Q: What surface does the binder cover on the target, vacuolar protein-sorting-associated protein 36?

A: A mostly helical face with adjoining loops and strands, mixing nonpolar and charged side chains. All structures and outcomes here are computed, with no measured affinities behind them.

Q: Here is the target: MGTPTRSPGTHGSGTHYHMQLAKQLGDILLAPLEERGGMMALTEVYCLVNRARGMELLSPEDLVNACKMLEPLKLPLRLRIFDSGVMVVQLQSHSEEEMIASALDNVSEKGSLTSEEFAKLLGLSVLLAKERLLLAEKMGHLCRDDSVEGLRFYPNLF

And the starting binder, 78 residues long: SEEELYERKAEEFMERLEEIAERRGVDLEGDEPIDRDAFQEFFRLYVDYRPYILSPYENELFDEGAELISRLFRRALQ

Here is the predicted structure of the unmutated complex.
Amino acid sequence: MGTPTRSPGTHGSGTHYHMQLAKQLGDILLAPLEERGGMMALTEVYCLVNRARGMELLSPEDLVNACKMLEPLKLPLRLRIFDSGVMVVQLQSHSEEEMIASALDNVSEKGSLTSEEFAKLLGLSVLLAKERLLLAEKMGHLCRDDSVEGLRFYPNLF
Amino acid sequence: SEEELYERKAEEFMERLEEIAERRGVDLEGDEPIDRDAFQEFFRLYVDYRPYILSPYENELFDEGAELISRLFRRALQ
């Protein structure tokens, strides 16, 4: 863990440090999130934030604690953890219902999609495309065919 | 060719990922906590290969390795 100018816990100011960091996240991440479909894996967030902050690396814990402050501070971002354990930061304006509907619409239009095909259509990483498809399946809109050739998703027509 | 280079980089990426895991005693398929230094080494590997991971070319090794590193983030918090 890097040492901030005011050490966490020394003056009871760890929360203040994470609040300051969360505000920085809002400044750094808003435009990239808008450009990347409203969602970004935490590994990418960590890469961008460390690059923007300069030489001293954040601890993973400091980043996540700051991300947990995004919603209480009413910033336009939030932390989300998928069932797989993948952590993302996403735009508050990015509706889960719209994300699920988009996955269903794209799969329906094409007849079926793999995660790789969906990623290419949306300009997303395969990781995040997969999470979107899994969510739509969990909600009953898609079903999967898990063959030796990989996962392919179909509309759930029932 | 550019596609052949991409595929060689994917194999290299997974070999280095597995080398770090073996050296650090990290079970990539497990849920046990990992220390911060181990996570930072995995994260450095992600950074080194990020242009390929984010590339429009597809390779299962990059997708798999990137998912594993993404999940390690959570394990480093424990």
């Amino acid at each position: 863990m890097g040492t901030p100018t005011r050490s966490p816990g020394t003056h009871g100011s760890g929360t203040h440090y994470h609040m300051q960091l969360a505000k920085q996240l809002g400044d750094i991440l808003l435009a990239p999130l808008e450009e990347r479909g409203g969602m970004m894996a935490l590994t990418e967030v960590y890469c961008l934030v460390n690059r923007a902050r300069g030489m001293e690396l954040l601890s993973p814990e400091d980043l996540v604690n700051a991300c947990k402050m995004l919603e209480p501070l009413k910033l336009p971002l939030r932390l989300r953890i998928f069932d797989s354990g993948v952590m993302v930061v996403q735009l508050q304006s990015h509706s889960e219902e719209e994300m699920i509907a988009s996955a269903l619409d794209n799969v329906s239009e094409k007849g079926s999609l793999t995660s790789e095909e969906f990623a290419k259509l949306l300009g997303l990483s395969v990781l995040l495309a997969k999470e979107r498809l899994l969510l739509a399946e969990k909600m009953g809109h898609l079903c999967r065919d898990d063959s030796v050739e990989g996962l392919r998703f179909y509309p759930n027509l029932f | 060719s550019e596609e052949e280079l991409y595929e060689r980089k994917a194999e290299e990426f997974m070999e280095r990922l597995e080398e770090i895991a073996e050296r650090r005693g990290v079970d990539l398929e497990g849920d046990e906590p990992i220390d911060r230094d181990a996570f930072q080494e995995f994260f450095r590997l992600y950074v080194d290969y990020r242009p390929y991971i984010l590339s429009p070319y597809e390779n299962e090794l990059f997708d798999e390795g990137a998912e594993l590193i993404s999940r390690l983030f959570r394990r480093a918090l424990q």

Binder Tyr46 hydrogen-bonds to target Glu44, and binder Phe73 rests against target Leu42, Thr43, Tyr46, Pro60, Leu63 and Val64. Can I order tyrosine 46 to histidine with phenylalanine 73 to valine without worrying about losing binding?

A: No, predicted binding drops sharply, with no reliable placement of the binder. Shrinking both side chains may hollow out the interface, but their effects can't be separated.

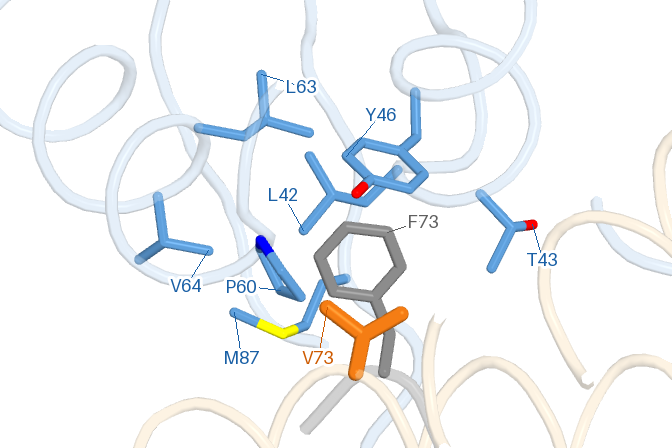
Phenylalanine 73 to valine near target Leu42, Thr43, Tyr46 and Pro60, with the old side chain gray, the new orange and target residues blue. Each close-up shows one of several predicted models, with close polar atoms joined by dashes; only those that persist from model to model count as bonds in the text.

Q: Binder Leu54, in helix 2, grazes target Glu44. Would leucine 54 to asparagine help or hurt?

A: Neither, really, in the prediction. Asparagine hydrogen-bonds to Glu44, perhaps only replacing bonds both made with water.

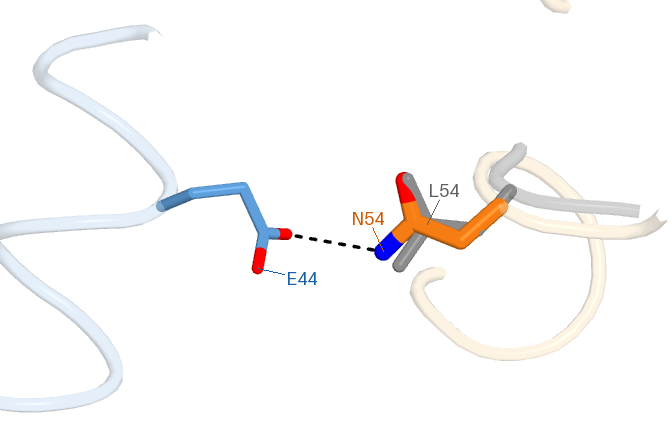
Leucine 54 to asparagine, beside target Glu44.

Q: Binder Phe43 lies against target Tyr46 and Cys47, while binder Ala66 has no lasting contact. Tell me whether phenylalanine 43 to methionine with alanine 66 to glutamate affects binding.

A: It seems to: predicted binding improves, and this becomes the working design. Met43 keeps the contact with target Tyr46, Glu66 brushes target Ser125, and binder Tyr46 and Ile69 meet target Thr43, though some hydrogen bonds go. Flexible methionine may let the helices settle, but neither change can be credited alone.

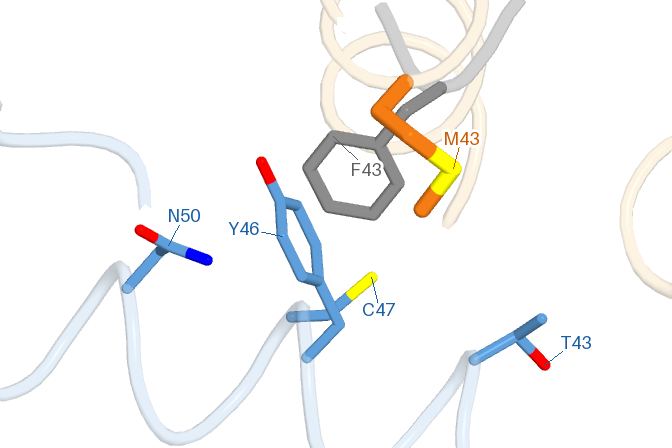
Phenylalanine 43 to methionine, near target Thr43, Tyr46 and Cys47.

Q: Binder Arg44 leans on target Leu57. Can I safely order arginine 44 to tyrosine?

A: No, binding is expected to drop. Tyrosine still reaches Leu57, but binder Phe73 loses target Met87 and binder Ala76 loses target Pro60. The rigid ring may shift the binder.

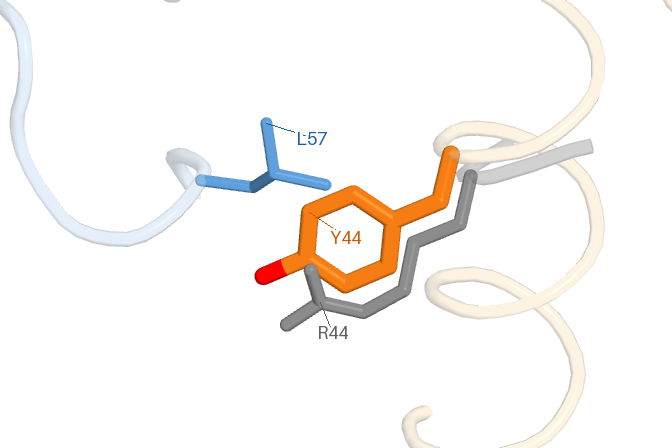
Arginine 44 to tyrosine, beside target Leu57.

Q: Binder Arg36 touches target Ser59 and forms a salt bridge with target Glu61; binder Ala76 touches target Pro60. Would arginine 36 to alanine with alanine 76 to tyrosine help or hurt?

A: Hurt, by prediction. Tyr76 touches Pro60 and hydrogen-bonds to Glu61, while Ala36 holds nothing steadily. The lost salt bridge or the added bulk could be responsible.

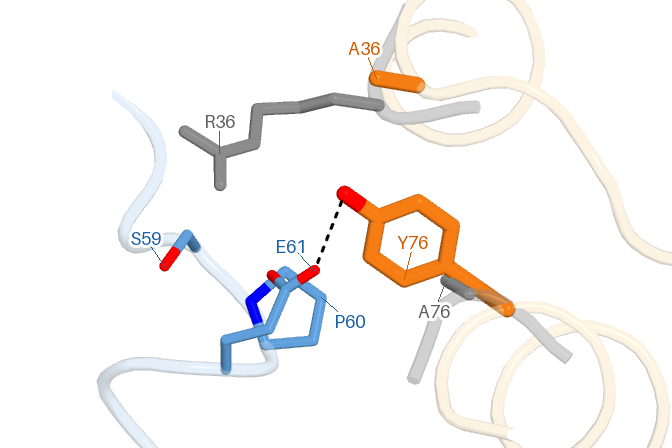
Arginine 36 to alanine and alanine 76 to tyrosine, near target Ser59, Pro60 and Glu61.

Q: Binder Leu68, in helix 3, makes no persistent target contact. Tell me whether leucine 68 to isoleucine affects binding.

A: It doesn't appear to in the prediction. Isoleucine also stays clear of the target, which probably explains it.

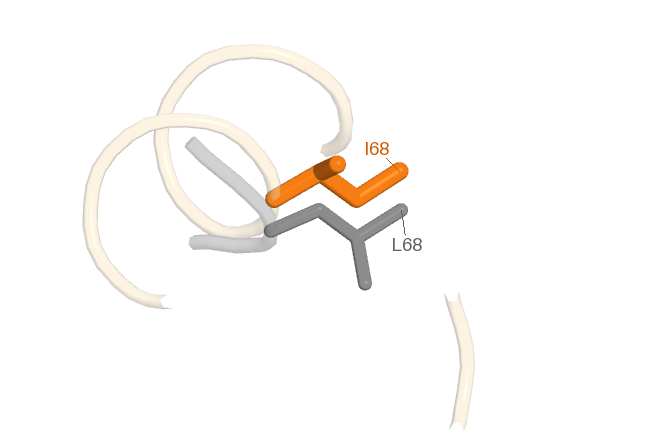
Leucine 68 to isoleucine, with no target residue near enough to draw.

Q: Binder Met43 touches target Tyr46, and binder Phe73 occupies the largely nonpolar patch around target Leu42 and Pro60. Can I order methionine 43 to glutamate with phenylalanine 73 to leucine without losing binding?

A: No, computed binding falls steeply, and the mutant's placement is uncertain. Burying a charge, removing the ring, or both could be costly.

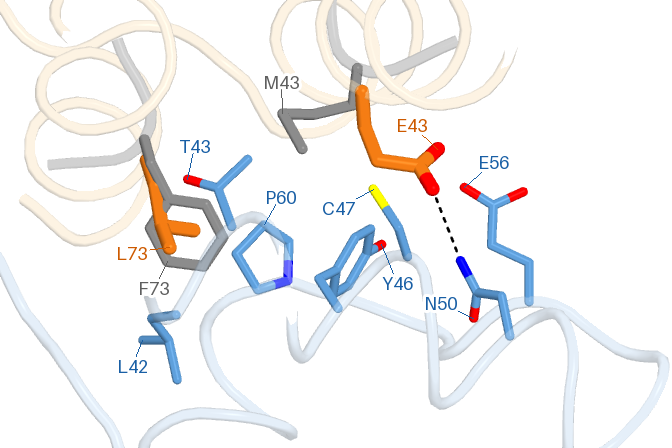
Methionine 43 to glutamate and phenylalanine 73 to leucine, near target Leu42, Thr43, Tyr46 and Pro60.

Q: Binder Glu66 just reaches target Ser125. Would glutamate 66 to tyrosine help or hurt?

A: It is predicted to hurt badly. No trustworthy arrangement emerges, so crowding by the ring is only a guess.

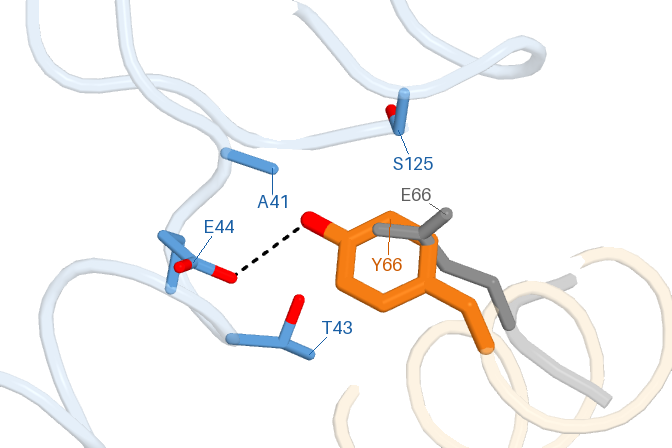
Glutamate 66 to tyrosine, near target Ala41, Thr43, Glu44 and Ser125.

Q: Binder Asp63 touches target Val126, close to the likewise negative target Glu116. Tell me whether aspartate 63 to asparagine affects binding.

A: Predicted binding holds steady. Asparagine keeps the Val126 contact and removes the like-charge pairing, suggesting that the repulsion costs little.

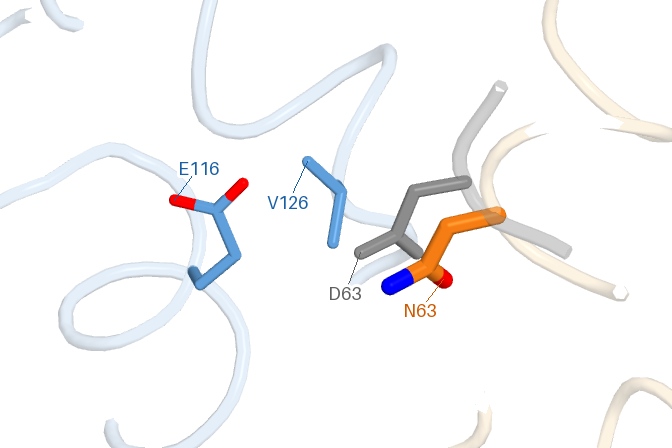
Aspartate 63 to asparagine, near target Glu116 and Val126.

Q: Binder Leu77 nestles among target Pro60, Glu61, Val64 and Met87. Can I order leucine 77 to asparagine without worry?

A: No, predicted binding drops greatly. Asparagine keeps Pro60 and hydrogen-bonds to the Glu61 backbone, but loses Val64 and Met87. A polar bond apparently can't replace that hydrophobic packing.

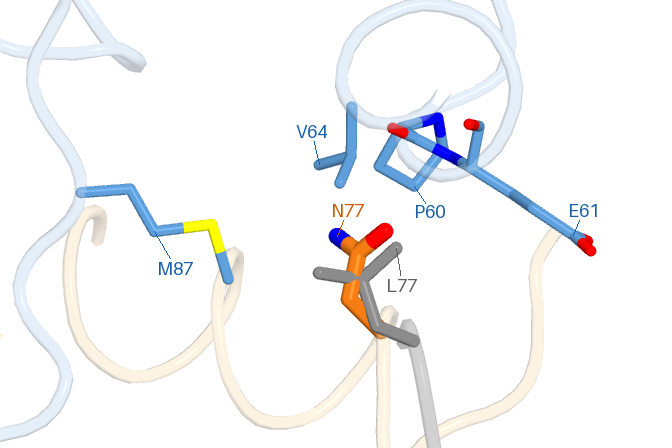
Leucine 77 to asparagine, among target Pro60, Glu61, Val64 and Met87.

Q: Binder Gln40 now sits against target Leu57. Would glutamine 40 to aspartate help or hurt?

A: Help, according to the prediction, so the working design takes it on. Aspartate touches the same leucine, and the contacts don't explain the gain.

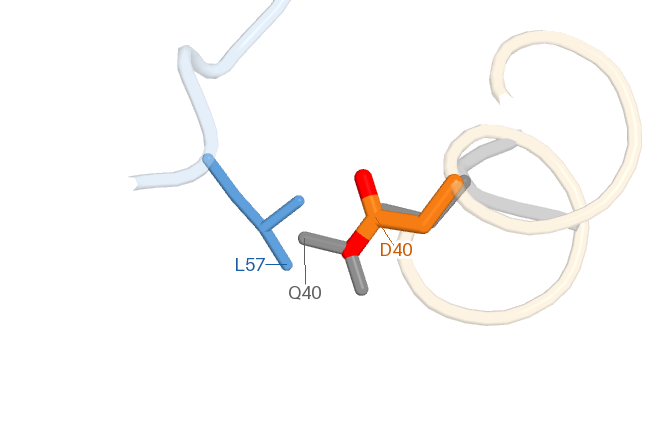
Glutamine 40 to aspartate, beside target Leu57.

Q: Binder Val47 contacts target Tyr46 and Cys47. Tell me whether valine 47 to aspartate affects binding.

A: It seems to: modelled binding improves, and this change is kept too. Aspartate retains Cys47 and forms a salt bridge with target Arg51. That charge pairing is the likely benefit.

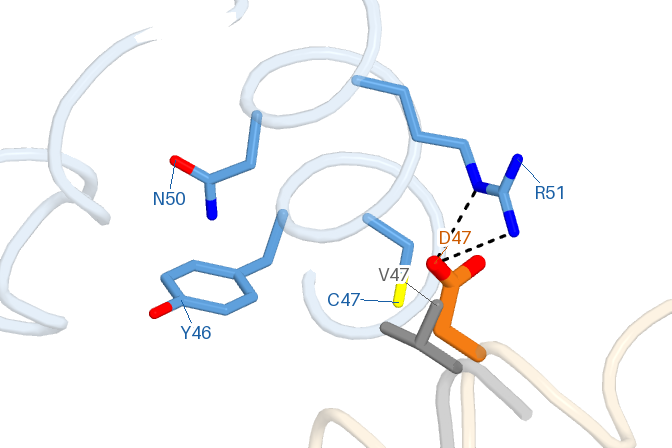
Valine 47 to aspartate, near target Tyr46, Cys47 and Arg51.

Q: Binder Phe39 lies on target Tyr46 and Pro60. Can I order phenylalanine 39 to glutamine and keep binding?

A: No, binding is predicted to weaken. Glutamine hydrogen-bonds to that tyrosine and touches Pro60, but binder Asp40 loses target Leu57. An aromatic face probably covers those rings better than an amide does.

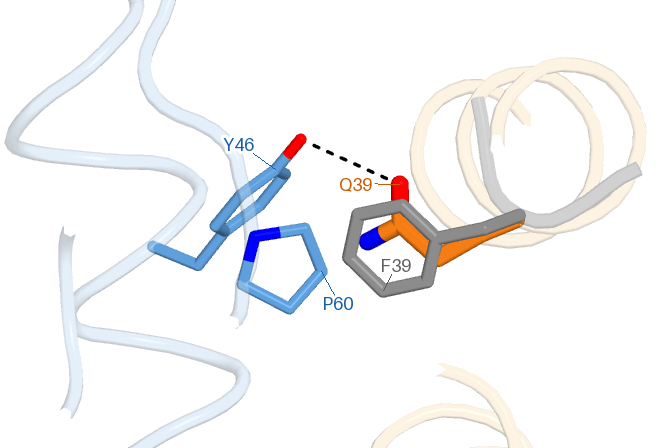
Phenylalanine 39 to glutamine, near target Tyr46 and Pro60.

Q: Binder Arg74 rests on target Gly85 and Met87, in a strand. Would arginine 74 to glutamine help or hurt?

A: Neither, as computed. Glutamine gives up Met87 and hydrogen-bonds to the Gly85 backbone, perhaps an even trade.

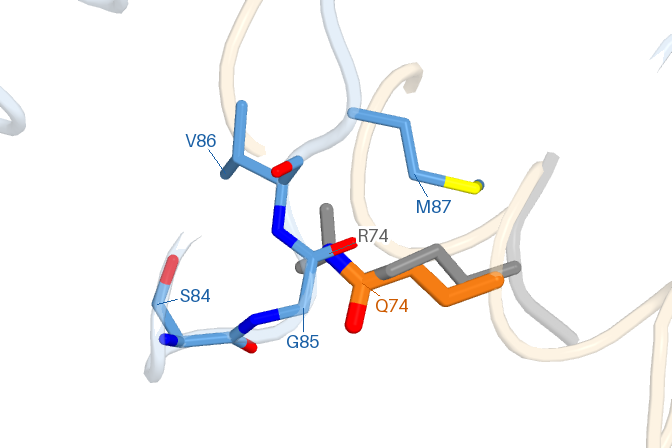
Arginine 74 to glutamine, beside target Ser84, Gly85, Val86 and Met87.

Q: Binder Asp47 touches target Cys47 and pairs with target Arg51. Tell me whether aspartate 47 to histidine affects binding.

A: It seems to: predicted binding weakens. Histidine keeps Cys47 but, like the earlier valine, makes no salt bridge, which supports a role for the negative charge.

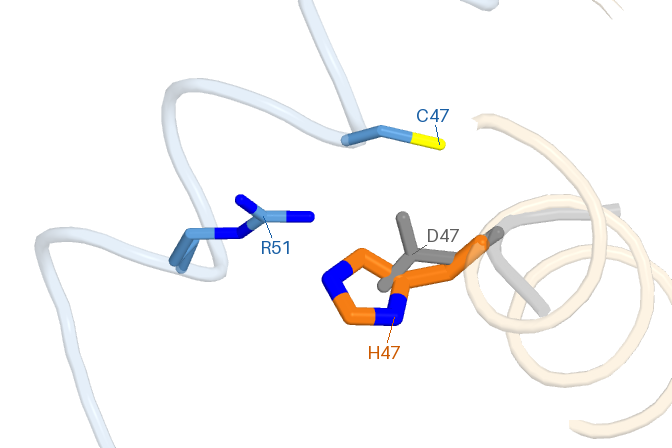
Aspartate 47 to histidine, near target Cys47 and Arg51.

Q: Binder Glu66 now touches target Leu127. Can I order glutamate 66 to tryptophan without risking binding?

A: No, a large loss is predicted. Tryptophan reaches target Ala41 as well as Leu127, but binder Arg36 and Asp40 lose their hold on target Leu57. Taken with the tyrosine mutant, this suggests that big rings here push the binder out of position.

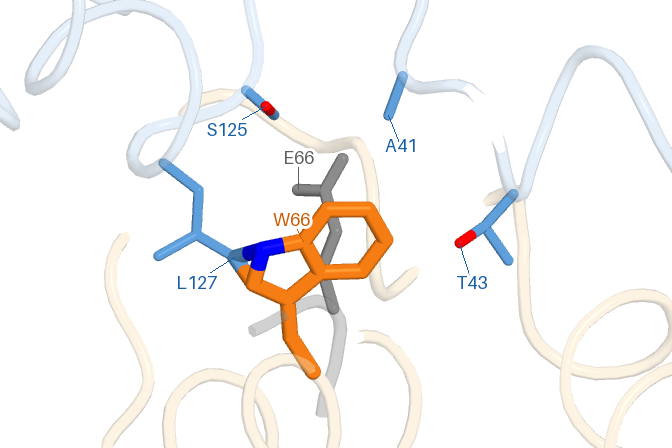
Glutamate 66 to tryptophan, near target Ala41, Thr43, Ser125 and Leu127.

Q: Binder Phe73 contacts target Leu42, Thr43, Tyr46, Pro60 and Met87. Would phenylalanine 73 to isoleucine help or hurt?

A: Hurt, and severely, in the prediction. Isoleucine reaches only Leu42 and Thr43, and binder Leu77 loses Met87. A smaller, branched side chain seems unable to span the patch, consistent with the earlier paired mutants carrying valine or leucine here.

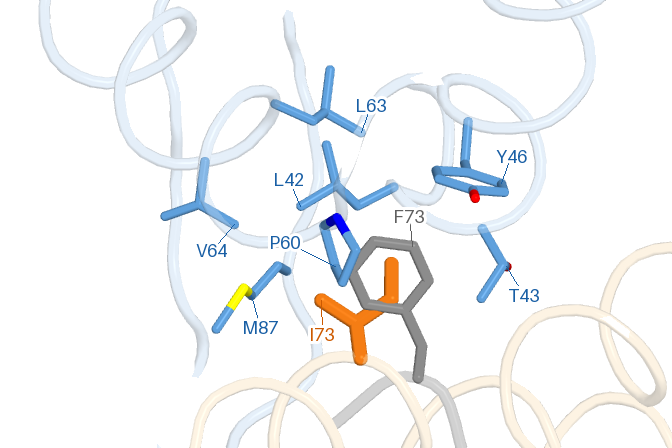
Phenylalanine 73 to isoleucine, near target Leu42, Thr43, Tyr46, Pro60 and Met87.

Q: Which design comes out best overall?

A: The working design, combining phenylalanine 43 to methionine, alanine 66 to glutamate, glutamine 40 to aspartate and valine 47 to aspartate. It is predicted to bind far better than the start, with a confidently modelled interface.

Its sequence is: SEEELYERKAEEFMERLEEIAERRGVDLEGDEPIDRDAFDEFMRLYDDYRPYILSPYENELFDEGEELISRLFRRALQ

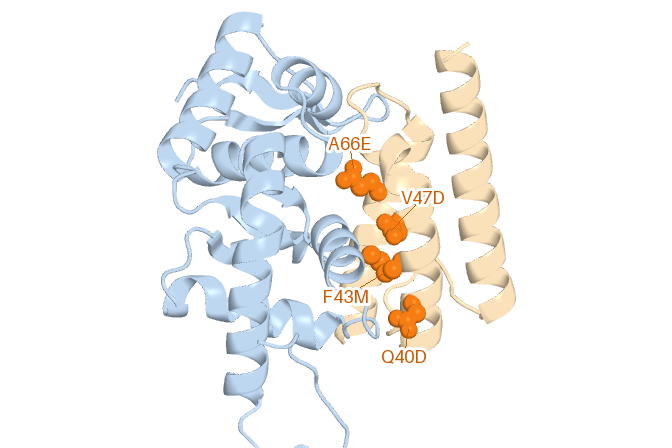
The whole final complex, with the target pale blue, the binder pale orange and side chains that differ from the start as orange spheres.

Q: What does this target want from a binder?

A: The predictions favor a nonpolar center: binder Phe73 and Phe39 over target Tyr46 and Pro60, with binder Leu77 against target Val64 and Met87. Around it, they favor binder Asp47 facing target Arg51, aspartate at binder position 40, and Met43 with Glu66, supported only as a pair. Binder positions 54, 63, 68 and 74 tolerate the substitutions tried.

They disfavor smaller aliphatic side chains at binder position 73, polar amides at 39 or 77, histidine at 47, and large rings at 44 or 66. A new hydrogen bond is not expected to repay lost packing in that nonpolar center.